Biochemist: The target is a bacterial phosphoglycolate phosphatase, with this sequence: MRVVIFDMDGTLINSAKAIEITINTTRKKLGLTPDLSSEFIVKTINDPSKNYAVEFYGLTNVAPELKMEFEKEFIKNYALYARLYDGVKELLEKLHQNGYFIALASNAPTVSLKAILEKNKVLELFDSVVGADKNTPQKPDPTMLFNVLKEASKIRPVKYACFVGDSIKDEKAATNANIPYLQVTWGFAEASTSFLSASSTKEAYELITNLFYDN

The starting design is a 73-residue minibinder: MLDILKRAKEIYFSINGYDEEDEKDFDAMIEEFEENESDSLDDAYEMAKDFDLPDEFIEIVMMLMFLDDFLDN

Computed backbone of the complex, before any changes:
């Protein structure tokens, strides 16, 4: 059996776009210019030492009304912009047609993952969907990946597996599970030490099917 | 999680307009969630389905959970 495991946000679903637009829309309402770059926003959000209200708005306290307005704007932008990246559905369909066991491993709860995949009309392409819960720690812990591989192995012996992601947490989870990692760069990817990366879904398909399969 | 459910109710009414019957349904679900001492989205999702709440409410809850998790790192 050939197993491909995907992260969701930033790999399949462009959810960070909704956050970026919401931050810059809120900044404009406060009279702040210019727009912050995607790179700055992503780096700031991923830095636990940063105070987001200070960095994005210059505010030490956020009024409840501003928080509510931000949340309402985010809900709107998620509905508009949190979609599959271009070519992702075709990638999943091609892997499915070629008999791959397709899995999702994300730090979000399993129920929310299934709902998002269903809304994007790709849930039926997935053989396994694994999220975080009390018994399944978040990435970079490898348990999610082991759970996928265990589920797959109940059907047939696993011959090949890889993890496809866009973050350092994803790369570390794959390393900890001792499986190949493919970095994708078509979203808001963090810096990666991986020598294996794809800048398009076509390139990702080629790398998944040719480089890892023959070994 | 209770805070997210209450905020999602307020956002739902802000988008769709206030409705007294909807508020009774949301409050009944939220009260049972609190009484069960639940704290997971899985439980909230299943309970909202059991109370036959609008899909939009659950979508708002999931989006707020994602937002809080993404920004709280």
């Amino acid at each position: 059996m050939r197993v491909v495991i995907f992260d969701m946000d930033g790999t399949l679903i462009n959810s960070a776009k909704a956050i970026e637009i919401t931050i810059n829309t809120t900044r404009k309402k406060l009279g702040l210019t210019p727009d912050l770059s995607s790179e700055f926003i992503v780096k700031t959000i991923n830095d636990p030492s940063k105070n987001y209200a200070v960095e994005f708005y210059g505010l030490t306290n956020v009024a409840p009304e501003l928080k509510m307005e931000f949340e309402k704007e985010f809900i709107k932008n998620y509905a508009l912009y949190a979609r599959l990246y271009d070519g992702v559905k075709e990638l999943l369909e091609k892997l499915h047609q070629n008999g791959y066991f397709i899995a999702l491993a994300s730090n979000a709860p399993t129920v929310s993952l299934k709902a998002i995949l269903e809304k994007n009309k790709v849930l039926e392409l997935f053989d396994s969907v694994v999220g975080a819960d009390k018994n399944t720690p978040q990435k970079p812990d490898p348990t999610m990946l082991f759970n996928v591989l265990k589920e797959a192995s109940k059907i047939r012996p696993v011959k090949y597996a890889c993890f496809v992601g866009d973050s350092i947490k994803d790369e570390k989870a794959a390393t900890n599970a001792n499986i190949p990692y493919l970095q994708v760069t078509w979203g808001f990817a963090e810096a990666s030490t991986s020598f294996l990366s794809a800048s398009s879904t076509k390139e990702a398909y080629e790398l998944i099917t040719n480089l890892f399969y023959d070994n | 999680m209770l805070d997210i459910l209450k905020r999602a109710k307020e956002i739902y009414f802000s988008i769709n307009g206030y409705d007294e019957e909807d508020e009774k349904d949301f409050d009944a679900m939220i009260e049972e969630f609190e009484e069960n001492e639940s704290d997971s989205l899985d439980d909230a999702y299943e309970m909202a389905k059991d109370f036959d709440l609008p899909d939009e409410f659950i979508e708002i809850v999931m989006m707020l959970m994602f937002l809080d998790d993404f920004l709280d790192n």

What site does it occupy?

Structural biologist: A largely helical one. Binder helix 4 lies against the target's hydrophobic I19, F70, F74 and I75, helix 1 meets its charged E71 and K72, and helix 3 reaches its P109 and V111. All structures and binding effects here are predicted by computation, not measured in a laboratory.

Biochemist: The first step is E10N/F70I. What happens?

Structural biologist: Binder E10, in helix 1, only grazes target M68, while the binder's F70, in helix 4, rests on target A16, I19 and I45. Predicted affinity is higher, making this the best design so far. N10 still grazes M68, I70 keeps I19, and the binder shifts, bringing its D42 and E46 against target K134. The smaller side chain may let it settle differently, but neither replacement can be credited alone.

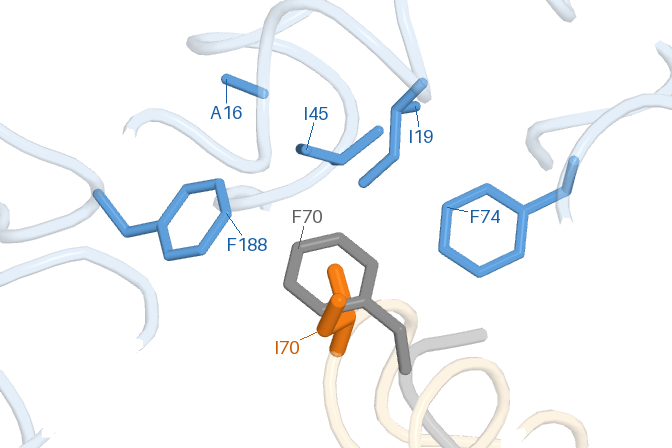
F70I near target A16, I19, I45, F74 and F188, with the old side chain gray, the new one orange and target residues blue. The close-ups each come from a single predicted structure, whose polar contacts are dashed; some don't hold up in repeat predictions, and the text doesn't count them.

Biochemist: With those carried forward, what about L64F/L67Q?

Structural biologist: Both leucines are in helix 4, where L64 touches target E71 and L67 touches target F70, E71 and F74. The pair scores far below the best design so far and is dropped. No reliable binding arrangement emerges. Polar glutamine probably suits that aromatic patch poorly, though crowding by the new phenylalanine could also contribute.

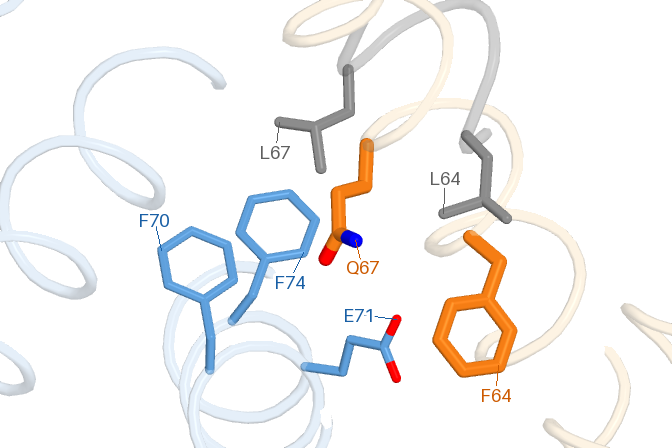
L64F/L67Q beside target F70, E71 and F74.

Biochemist: And D69W?

Structural biologist: Binder D69, in helix 4, forms a salt bridge with target K169. The variant ranks about the same, so aspartate stays. Tryptophan lies against target D9 instead, and helix 3 loses contacts around target K134. New packing may roughly offset what is lost.

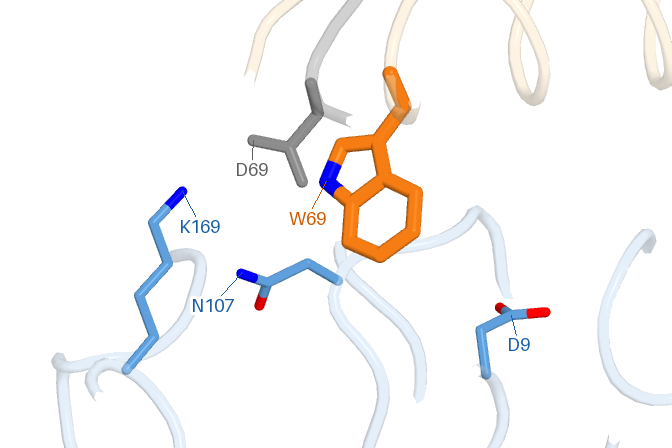
D69W with target D9, N107 and K169.

Biochemist: What does D42Y do in helix 3?

Structural biologist: Binder D42 touches target K134 and hydrogen-bonds to the backbone of N135. Predicted affinity is essentially unchanged, and the replacement is not kept. Tyrosine spreads over target A132, D133 and K134 and bonds to the K134 backbone, while binder E46 loses its salt bridge to that lysine. It looks like an even trade.

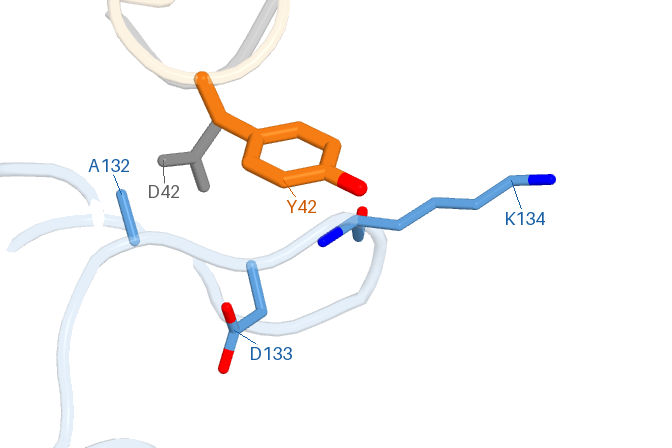
D42Y near target A132, D133 and K134, with the old binder laid onto the new pose.

Biochemist: How does I11K fare?

Structural biologist: Binder I11, in helix 1, nestles against target E71, K72 and I75. Lysine is predicted to be very harmful, so isoleucine remains. The variant cannot be placed on the target with confidence. My inference is that this spot needs a nonpolar side chain, and that burying a positive charge beside K72 is costly.

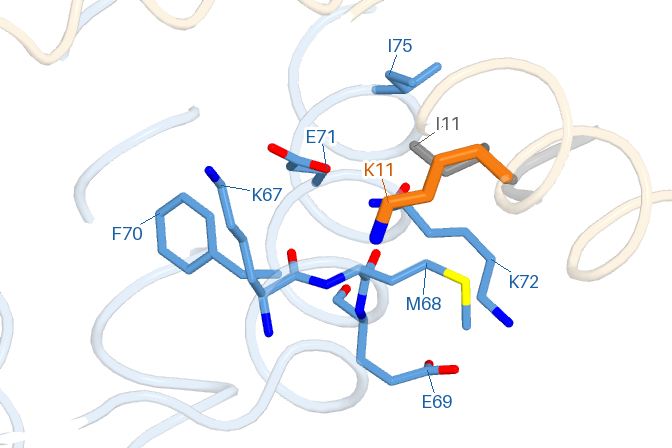
I11K laid onto the earlier design's pose, near target M68, E71, K72 and I75.

Biochemist: What about L41F?

Structural biologist: Binder L41, in helix 3, now makes only glancing contact with target A132. The variant ranks higher and becomes the best design so far. F41 and binder M65 both meet target P109, while binder S40 and D43 engage target K134 in place of E46, D43 through a salt bridge. Aromatic rings pack well on proline, so the larger residue plausibly fills a gap and steadies helix 3.

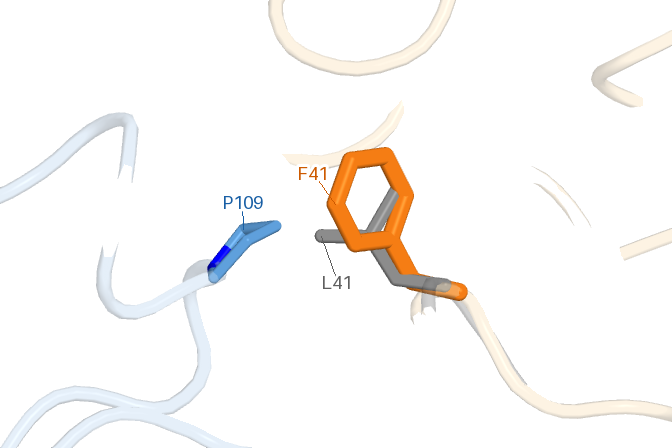
L41F beside target P109, with the old binder laid onto the new pose.

Biochemist: With F41 in place, what comes of D22L?

Structural biologist: Binder D22, in helix 2, has no lasting contact with the target. The replacement is predicted to be harmless but no help, and is left out. Leucine makes no steady contact either, which probably explains the indifference.

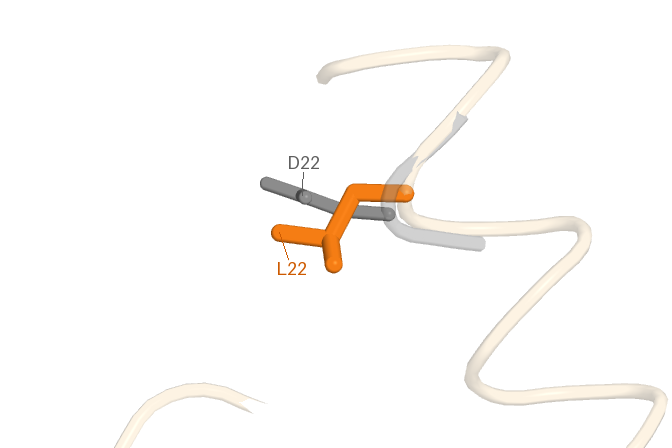
D22L, with no target residue close enough to be drawn.

Biochemist: And D42S/M63A together?

Structural biologist: Binder D42 now lies against target D133, a like charge, and bonds to the K134 backbone. M63, in binder helix 4, covers target F74, I75 and Y78. The pair is inferior by the score and is set aside. Serine just brushes D133, alanine retains only Y78, and binder S40 and D43 lose their contacts with K134. Shrinking methionine likely costs hydrophobic packing, but the disturbance in helix 3 could matter too.

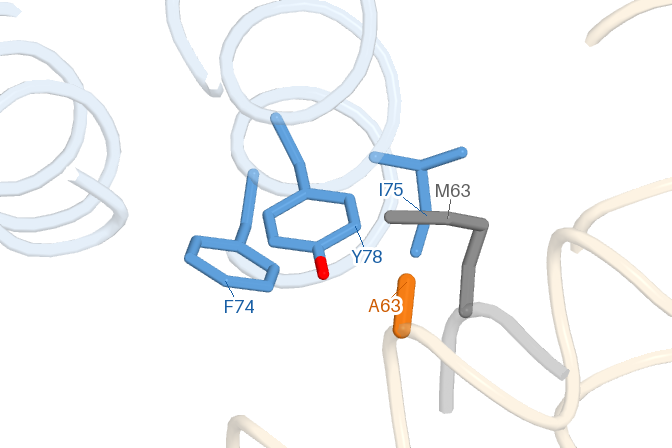
M63A against target F74, I75 and Y78.

Biochemist: How about N10M/D42L?

Structural biologist: Binder N10 skims target M68, and D42 again meets D133 and K134. This step ranks lower, so neither replacement is kept. Methionine still only skims M68. Leucine keeps the packing and removes the like charge, but the backbone hydrogen bond goes, as does binder D43's salt bridge. Tyrosine made a backbone bond and was tolerated, so that bond may matter more than charge, although this pair does not isolate position 42.

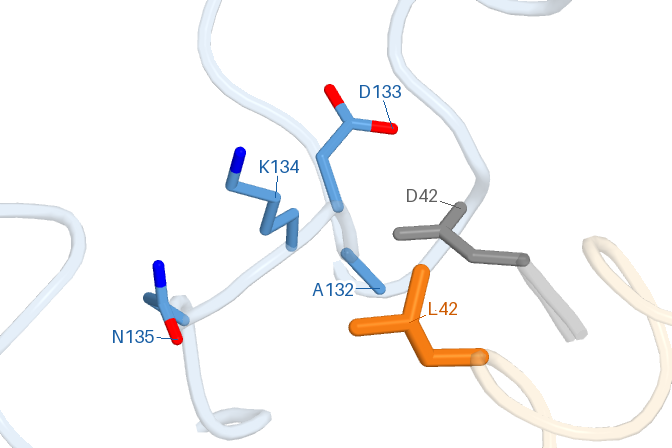
D42L beside target A132, D133, K134 and N135.

Biochemist: What happens with L71F?

Structural biologist: Binder L71, near the end of helix 4, touches target I45 and Y52, with a backbone hydrogen bond to Y52. The variant scores level with the best design so far, and leucine stays. Phenylalanine keeps both neighbours and adds target F70, but lacks that bond. Either large hydrophobic side chain seems to serve.

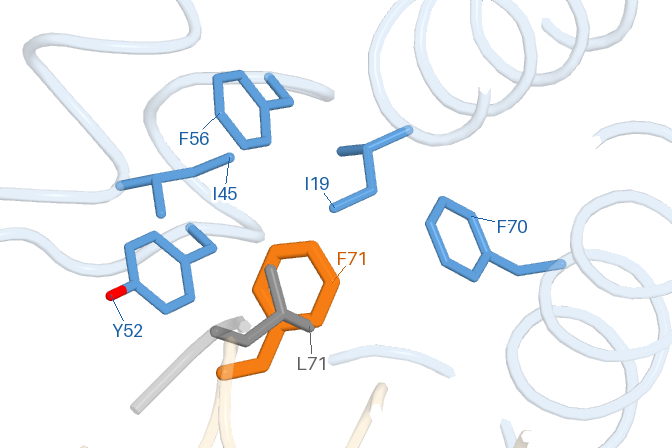
L71F among target I19, I45, Y52, F56 and F70.

Biochemist: And D69Q?

Structural biologist: Binder D69 now touches target N107 as well as pairing with K169. Predicted affinity hardly moves, so the design is unchanged. Glutamine exchanges the salt bridge for a hydrogen bond to the N107 backbone. Given that tryptophan is also tolerated, the salt bridge appears dispensable.

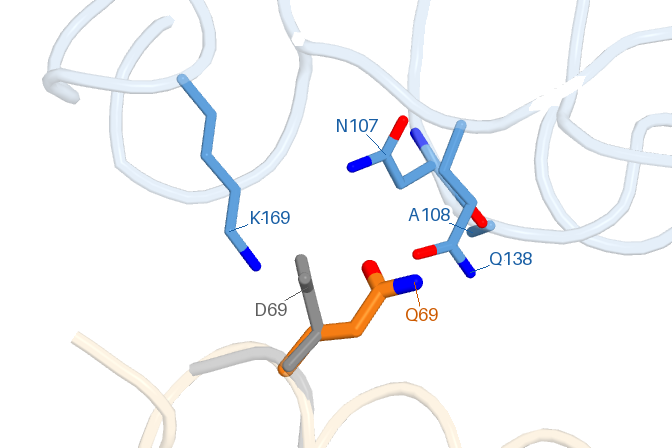
D69Q with target N107, A108, Q138 and K169.

Biochemist: What does R7K do?

Structural biologist: Binder R7, in helix 1, forms a salt bridge with target E71, close to the positive K67. Lysine scores below arginine and is not adopted. It keeps both relationships, while binder I11 loses contact with E71 and binder D69 approaches the like-charged target D9. Arginine's longer reach and broader charged group may fit better, but the contacts do not clearly explain the result.

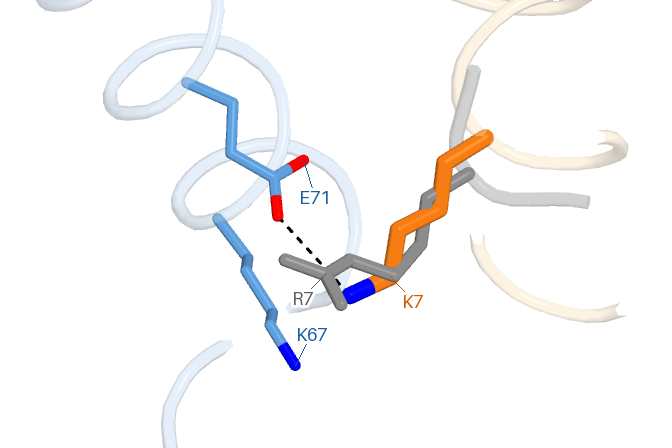
R7K near target K67 and E71.

Biochemist: What about L64R?

Structural biologist: Binder L64 rests on that same target E71. Predicted affinity is lower, so leucine is retained. Arginine gains a salt bridge to E71 but also sits near target K67, and binder I11 and L67 each lose some packing. Repulsion and a poorer fit probably outweigh the new charge pair.

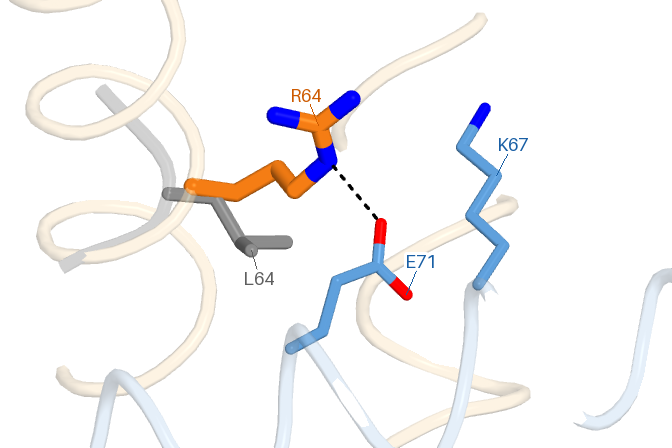
L64R near target K67 and E71.

Biochemist: How does I70Q compare?

Structural biologist: Binder I70 now contacts target S15, I19, F74 and F188. The two designs rank about equally, and isoleucine stays. Glutamine keeps only I19, while binder F66 moves its contacts toward target D9 and S15. That rearrangement may compensate, or packing at position 70 may contribute less than it appears to.

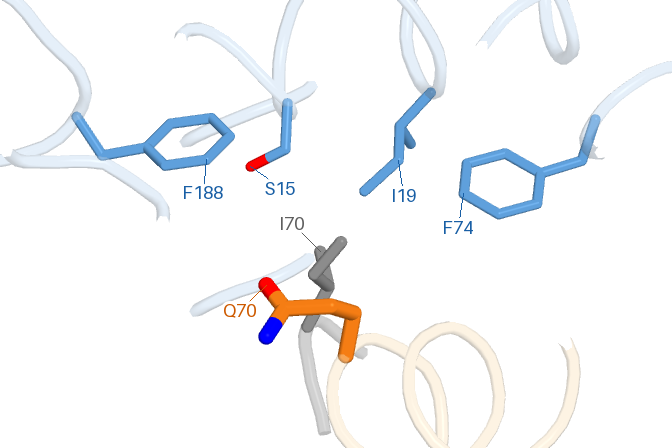
I70Q among target S15, I19, F74 and F188.

Biochemist: And S14D?

Structural biologist: Binder S14, in helix 1, touches target M68 and hydrogen-bonds to K72. The replacement is predicted to be neutral and is not carried forward. Aspartate makes a salt bridge with K72 but lies near the negative target E69, so attraction and repulsion may cancel.

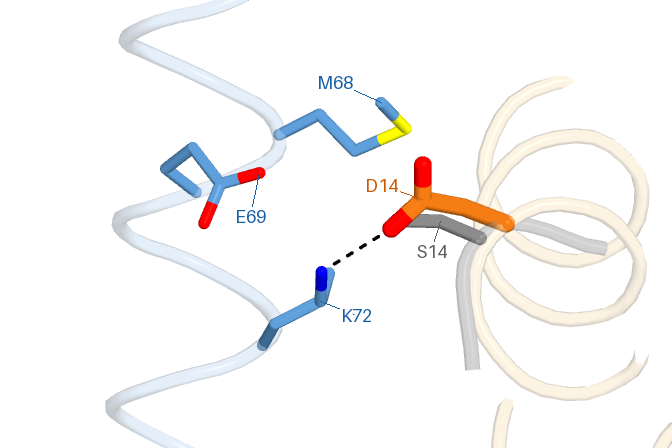
S14D beside target M68, E69 and K72.

Biochemist: What comes of F66N?

Structural biologist: Binder F66, in helix 4, sits among target M8, A108, S112 and I116. The variant is superior by the score and becomes the best design so far. Asparagine gives up that packing and hydrogen-bonds to target Y78. The ring's partners vary between designs, suggesting that it never fits snugly and that a smaller polar group suits the spot better.

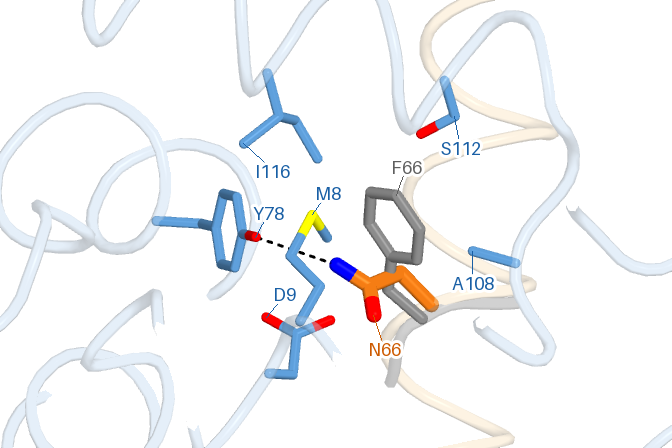
F66N among target M8, D9, Y78, A108, S112 and I116.

Biochemist: Which design is best overall?

Structural biologist: The one carrying E10N/L41F/F66N/I70 in place of the starting residues, the last through F70I. It ranks far higher than the start, and its interface is predicted with confidence. Its sequence is: MLDILKRAKNIYFSINGYDEEDEKDFDAMIEEFEENESDSFDDAYEMAKDFDLPDEFIEIVMMLMNLDDILDN

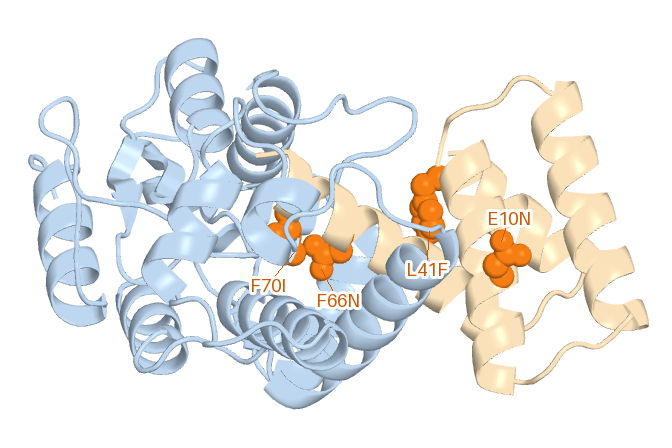
The whole final complex, with the target pale blue, the binder pale orange and side chains that differ from the start as orange spheres.

Biochemist: So what does this target want from a binder?

Structural biologist: The predictions favor nonpolar side chains at binder positions 11, 63, 64 and 67, against the target helix running from F70 to Y78, though the evidence for 63 and 67 comes from paired replacements. They also favor phenylalanine at 41 against target P109, asparagine at 66 bonding to target Y78, and arginine over lysine at 7, facing target E71. Position 42 seems best when it bonds to the backbone around target K134.

Binder positions 14, 22, 69 and 70 allow some variety, and 71 accepts leucine or phenylalanine. The predictions argue against a positive charge at 11 or 64, and against counting on a new salt bridge when a like charge sits right beside its partner.